The target is a bacterial DUF985 domain-containing protein: MPNEISANTIIKQLKLEPHLEGGYFCRSFTSPHTIADRPAMSAIYYLLTKEQPLGTLHRNRSDILHFWQHGSPVNYTLVSPTGIIENIVMGPDLMAGQQLQMLVPGGYWKASELLNGDHGLISEAVCPGFDFSDHELADVTQIQRDYPQHWDALSRLIST

The starting design is a 64-residue minibinder: NEEILAGFEAEILKAKSPSFRDGFLKIVAHIRRLAPRGSQEWFNHKAAYVAGEIRKQAEEDAKQ

The site includes the target's strands and loops from Glu17 to Arg27, along with Gln52, Asp131 to Ser133, Leu137, Ser159 and Thr160. The binder faces it with its second and third helices. Every complex described here is a model, and every binding outcome is a prediction drawn from those models rather than a measurement. Each trial swaps binder residues in the working design, the best so far, and is judged against it.

What comes of swapping isoleucine 27 to valine and lysine 56 to glutamine? The pair underperforms in silico. Valine still rests against the target's Leu20 and Phe132. Gln56 trades a salt bridge to the target's Glu17 for a hydrogen bond to its Arg27, which also gains a salt bridge from binder Glu53. These contacts do not clearly explain the decline.

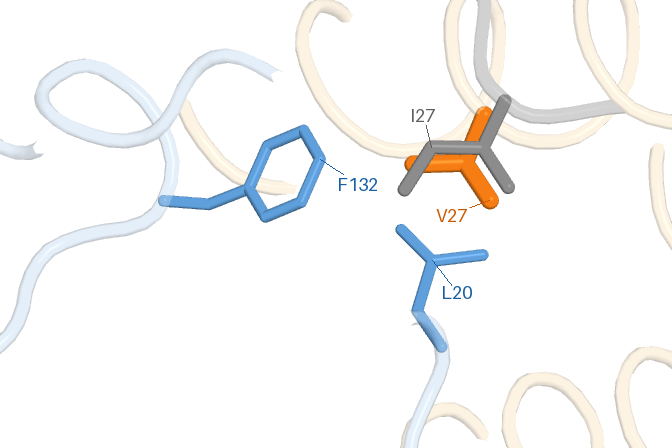
Isoleucine 27 to valine beside target Leu20 and Phe132, with the old side chain gray, the new one orange and target residues blue. In every panel, a dashed line is a polar contact in that particular model; only those that persist from model to model count as bonds in the text.

How does the design fare with histidine 30 to isoleucine and glutamate 53 to glutamine? The swaps are predicted to be strongly deleterious. His30 had lain against the target's Leu137, and Glu53 near the like-charged Glu17. The variant cannot be placed reliably on the target, so its contacts are unknown and neither swap can be singled out.

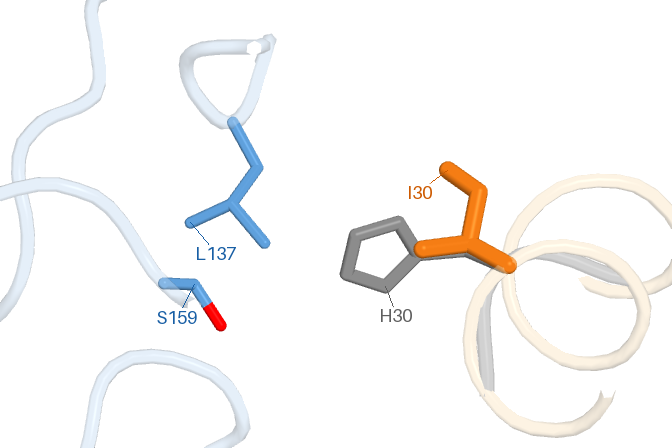
Histidine 30 to isoleucine, overlaid on the earlier pose, with target Leu137 and Ser159.

What about leucine 34 to isoleucine? This is predicted to be neutral. Both isomers sit against the target's Thr160, which seems indifferent to where the side chain branches. The starting design stays in place.

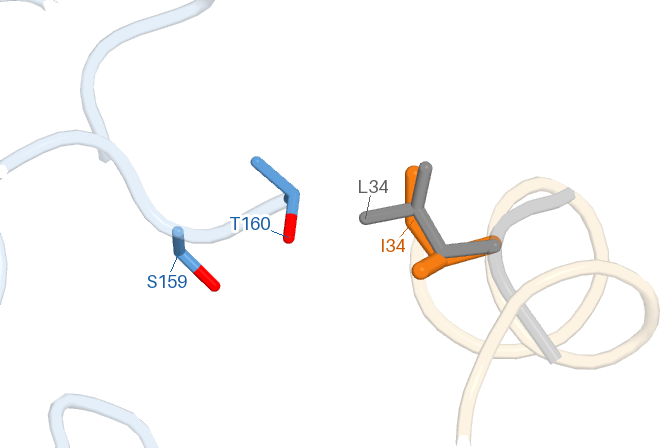
Leucine 34 to isoleucine near target Ser159 and Thr160.

What follows from glycine 38 to arginine with lysine 56 to tryptophan? The variant outperforms in silico and becomes the working design. In a binder loop where glycine made no lasting contact, arginine reaches out to hydrogen-bond with the backbone of the target's Thr160. Trp56 gives up lysine's salt bridge to target Glu17 and lies against target Arg27, a partner that suits an aromatic ring. Binder Glu53 leaves the repulsive Glu17 and pairs with Arg27. That shift also occurs in the first trial, so it does not guarantee a gain, and the two swaps share the credit.

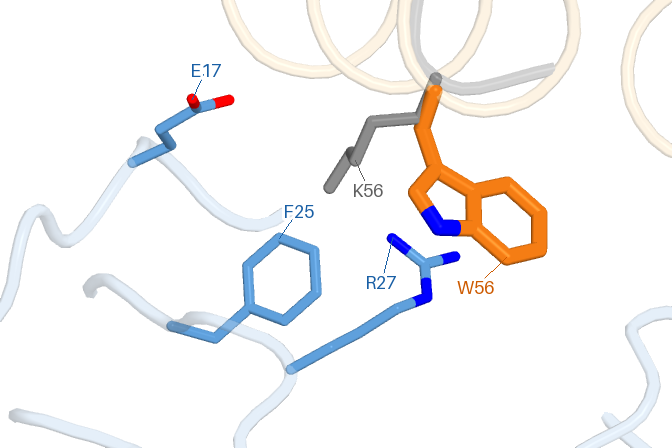
Lysine 56 to tryptophan with target Glu17, Phe25 and Arg27.

How does tyrosine 49 to phenylalanine compare? The predicted effect is neutral, and tyrosine stays. Phenylalanine keeps the contacts with the target's Pro18, His19, Leu20 and Phe25 and adds Phe132. The ring appears to do the work here, with little help from the hydroxyl.

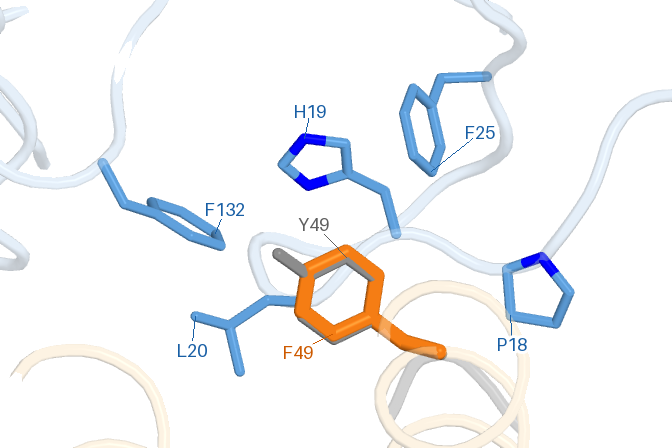
Tyrosine 49 to phenylalanine among target Pro18, His19, Leu20, Phe25 and Phe132.

What happens with histidine 45 to aspartate? It underperforms badly in silico. From the third helix, histidine nestles against the target's Pro18, Tyr24 and Gln52, hydrogen-bonding to Gln52 and to the backbone of His19 and Gly23. Aspartate retains only the Pro18 contact and the bond to Gln52. It is probably too short to fill the space, and its charge may be costly to bury.

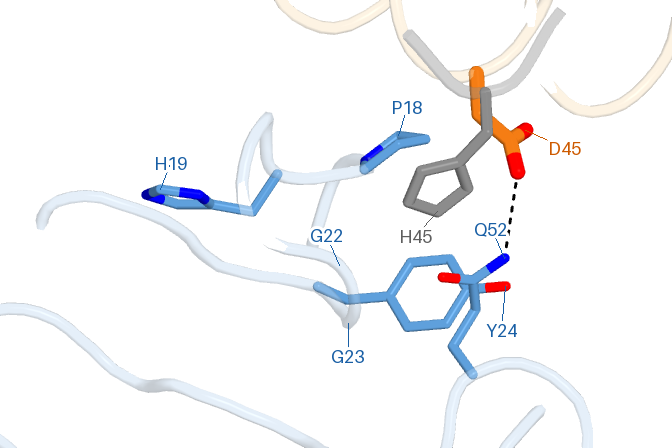
Histidine 45 to aspartate with target Pro18, His19, Gly23, Tyr24 and Gln52.

What is the effect of glutamate 53 to isoleucine? A strongly deleterious one is predicted. Isoleucine touches the target's Phe132 but forfeits the salt bridge to its Arg27. Since this is the only swap, the charge pair looks much more valuable than the added hydrophobic contact.

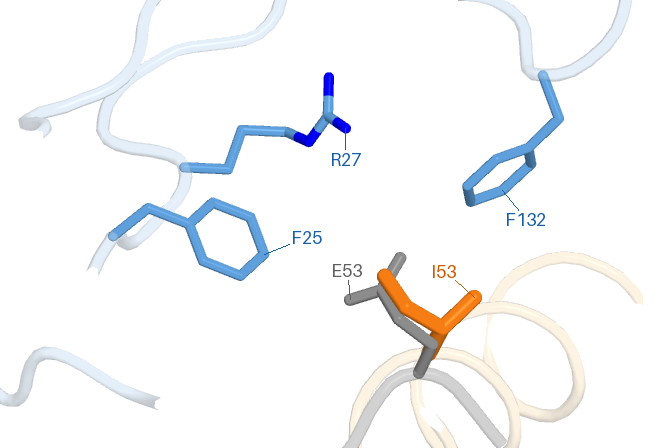
Glutamate 53 to isoleucine near target Phe25, Arg27 and Phe132.

How do phenylalanine 24 to tyrosine, histidine 30 to threonine and tyrosine 49 to glutamine fare together? They underperform by a wide margin in silico. Beforehand, binder Phe24 meets the target's Phe132, His30 meets Leu137 and hydrogen-bonds to Ser159, and Tyr49 covers the patch around Leu20. Afterward, no dependable binding arrangement emerges. Losing the rings at 30 and 49 is a plausible cause, though the swaps cannot be separated.

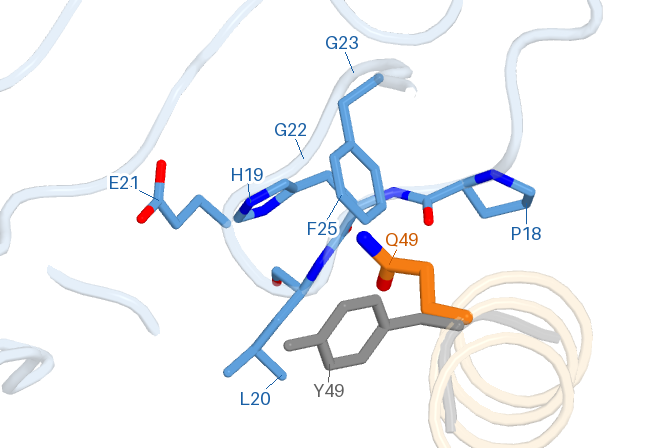
Tyrosine 49 to glutamine, overlaid on the earlier pose, with target Pro18, His19, Leu20 and Phe25.

Where does histidine 45 to methionine lead? It is predicted to be deleterious. Methionine preserves the packing against the target's Pro18, Tyr24 and Gln52 but makes none of histidine's hydrogen bonds. A flexible chain may be an imperfect substitute for a flat, polar ring.

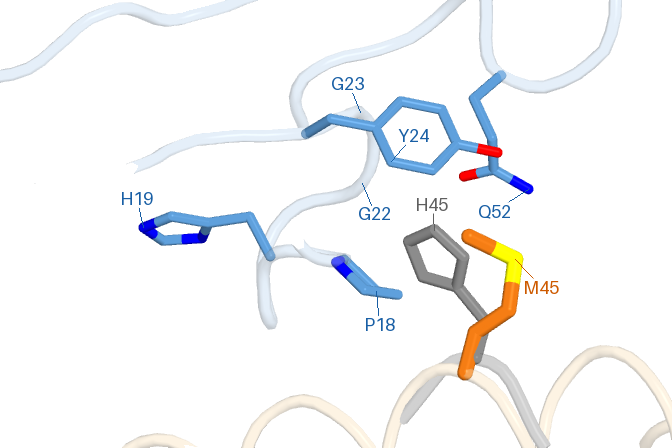
Histidine 45 to methionine with target Pro18, His19, Gly23, Tyr24 and Gln52.

What does leucine 34 to asparagine do? The swap is predicted to be beneficial and joins the working design. Asparagine touches the target's Thr160 as leucine did, while binder His30 now also packs against target Ser159. A small polar residue may suit these hydroxyl-bearing neighbors, or let His30 settle closer, but the contact change is modest.

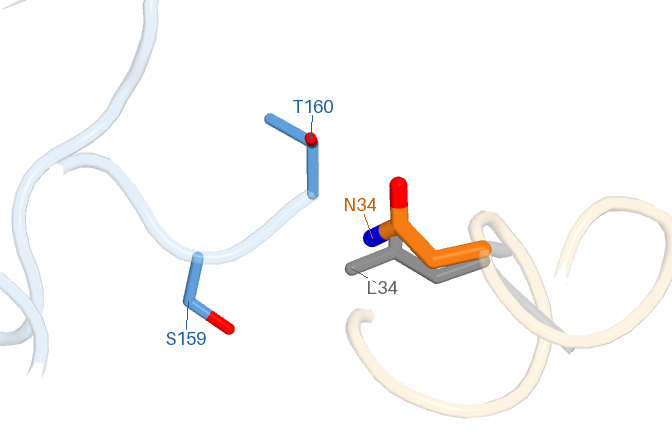
Leucine 34 to asparagine near target Ser159 and Thr160.

And histidine 45 to isoleucine? In silico, it underperforms severely. Of histidine's target partners only Pro18 remains, the hydrogen bonds vanish, and binder Ala48 loses its own contact with Pro18. A side chain that branches close to the backbone probably fits this space poorly.

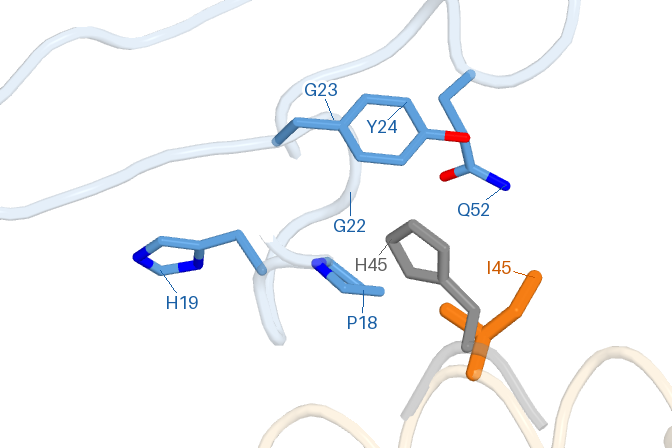
Histidine 45 to isoleucine with target Pro18, His19, Gly23, Tyr24 and Gln52.

What results from phenylalanine 24 to glutamine, isoleucine 27 to threonine and histidine 30 to phenylalanine? This combination outperforms in silico, and all three swaps carry forward. Gln24 only grazes the target's Phe132, where phenylalanine had packed, and Thr27 keeps isoleucine's contact with target Leu20. Phe30 loses the hydrogen bond to target Ser159 but still lies against it and Leu137, and now reaches Leu20 too. A hydrophobic ring spanning both leucines is an attractive explanation, although no variant isolates it.

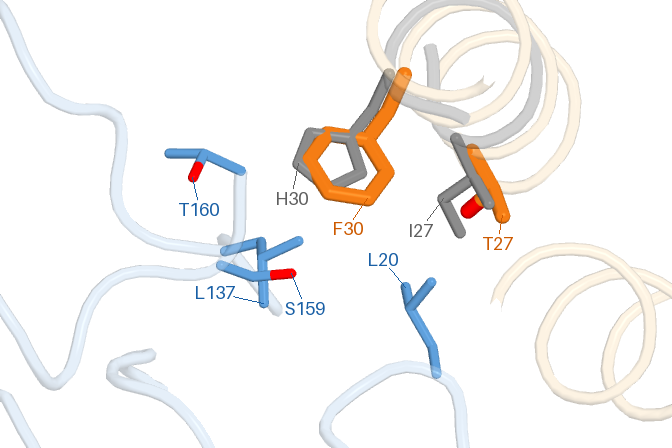
Histidine 30 to phenylalanine and isoleucine 27 to threonine with target Leu20, Leu137 and Ser159.

How do serine 19 to lysine, glutamine 24 to threonine and glycine 52 to histidine turn out? The set is predicted to be deleterious. Lys19 replaces a hydrogen bond to the target's Asp131 with a salt bridge and touches its Ser133, while Thr24 loses the faint contact with target Phe132. Binder His52 presses on the target's Glu17 and Phe25, where glycine merely brushed Glu17, and binder Arg55 loses its salt bridge to Glu17. The added bulk may displace that pair, outweighing the new contacts.

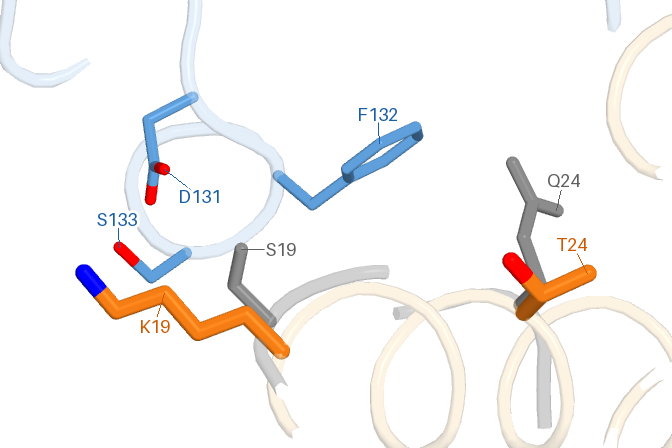
Serine 19 to lysine and glutamine 24 to threonine with target Asp131, Phe132 and Ser133.

What about asparagine 34 to alanine, histidine 45 to phenylalanine and lysine 46 to arginine? Together they are predicted to be neutral, and none is kept. Ala34 has only a light touch on the target's Thr160. Arg46 retains lysine's hydrogen bond to the backbone of target Leu20 but not its packing there. Phe45 fits against the target's Pro18, Tyr24 and Gln52 without histidine's hydrogen bonds. A flat ring may therefore supply much of what this position needs, unless the other swaps mask a cost.

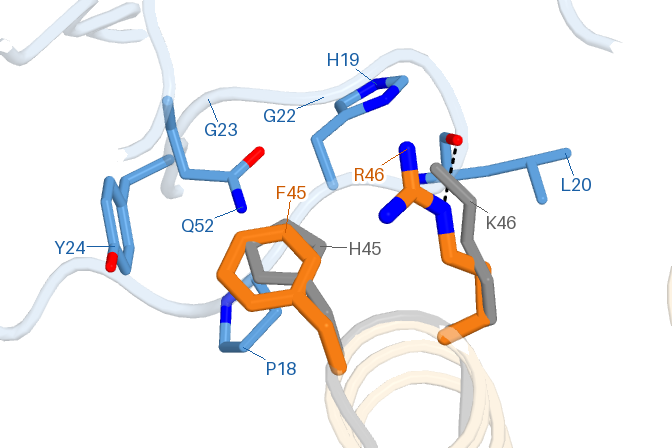
Histidine 45 to phenylalanine and lysine 46 to arginine with target Pro18, Leu20, Tyr24 and Gln52.

What is the outcome of phenylalanine 30 to serine plus histidine 45 to tyrosine? The pair is predicted to be highly deleterious. Tyr45 keeps histidine's packing and backbone bonds and adds the target's Gly22, though it drops the bond to Gln52. Ser30 loses hold of the target's Leu20, Leu137 and Ser159. Elsewhere, binder Arg37 gains a bond to the Thr160 backbone, but Asn34 stops packing on Thr160 and Lys46 on Leu20. The gap at position 30 seems the likelier cause, without clearing tyrosine.

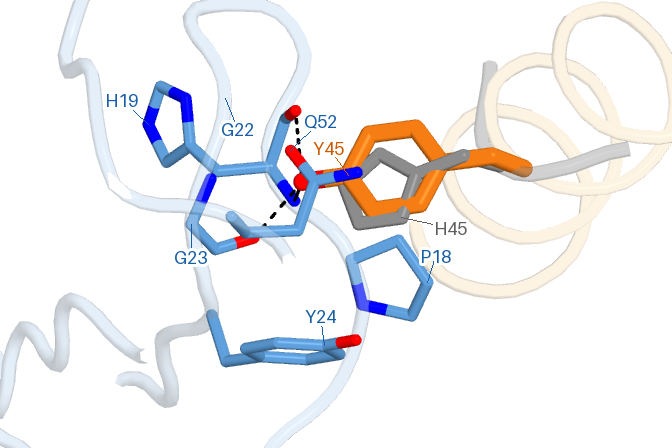
Histidine 45 to tyrosine with target Pro18, His19, Gly22, Gly23, Tyr24 and Gln52.

How does the design respond to arginine 38 to isoleucine, lysine 46 to arginine and alanine 48 to proline? It underperforms sharply in silico, with no trustworthy placement on the target. Isoleucine's side chain cannot reproduce Arg38's bond to the target's Thr160 backbone, and proline may distort the third helix where Ala48 met target Pro18. Arg46, replacing the lysine at target Leu20, was tolerated in another combination and is less suspect.

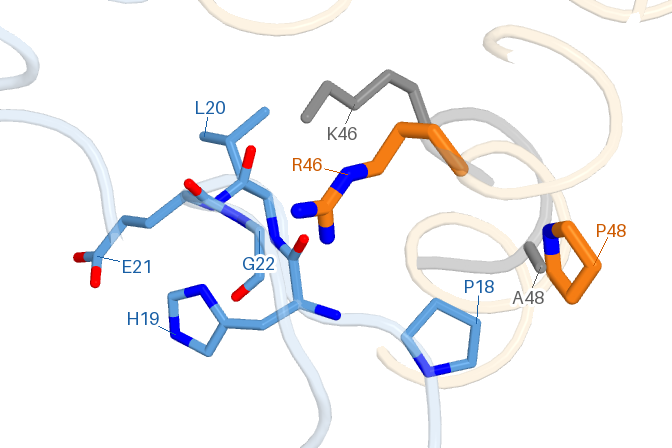
Lysine 46 to arginine and alanine 48 to proline, overlaid on the earlier pose, with target Pro18, His19 and Leu20.

The best design overall is the one from the twelfth trial: NEEILAGFEAEILKAKSPSFRDGQLKTVAFIRRNAPRRSQEWFNHKAAYVAGEIRWQAEEDAKQ

It carries Gln24, Thr27, Phe30, Asn34, Arg38 and Trp56, far outperforms the starting design in silico, and has a confidently modeled interface.

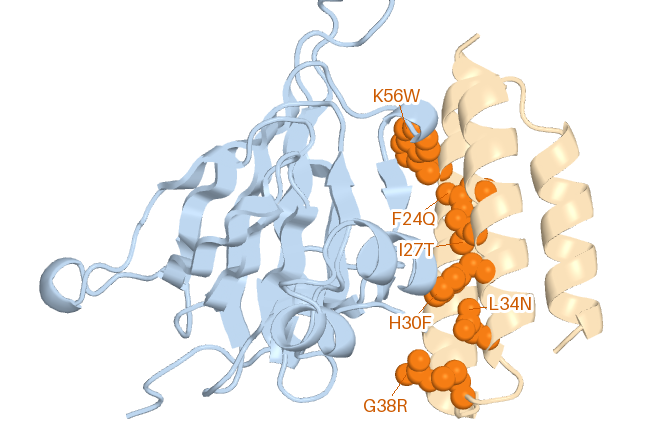
The final complex, with the target pale blue, the binder pale orange and side chains that differ from the start as orange spheres.

For this target, the predictions favor rings at three binder positions. Position 45 suits histidine, which both packs and hydrogen-bonds among the target's Pro18, His19, Gly23, Tyr24 and Gln52, with phenylalanine a possible alternative. Position 49 accepts tyrosine or phenylalanine over the target's Pro18 to Leu20 and Phe25. Position 30 does best in the design with phenylalanine between the target's Leu20 and Leu137.

Around these, the models favor glutamate at 53, beside tryptophan at 56, to engage the target's Arg27, and asparagine at 34 with arginine at 38 near its Thr160. The best design also keeps Arg55 paired with target Glu17, Lys46 bonded to the Leu20 backbone and Phe20 against Phe132, and it tolerates polar residues at 24 and 27.

The predictions argue against aspartate, isoleucine or methionine at 45 and against trading the charge at 53 for a hydrophobic side chain. On weaker evidence, from combined swaps, they also discourage removing the rings at 30 or 49, adding bulk at 52 and placing proline in the third helix.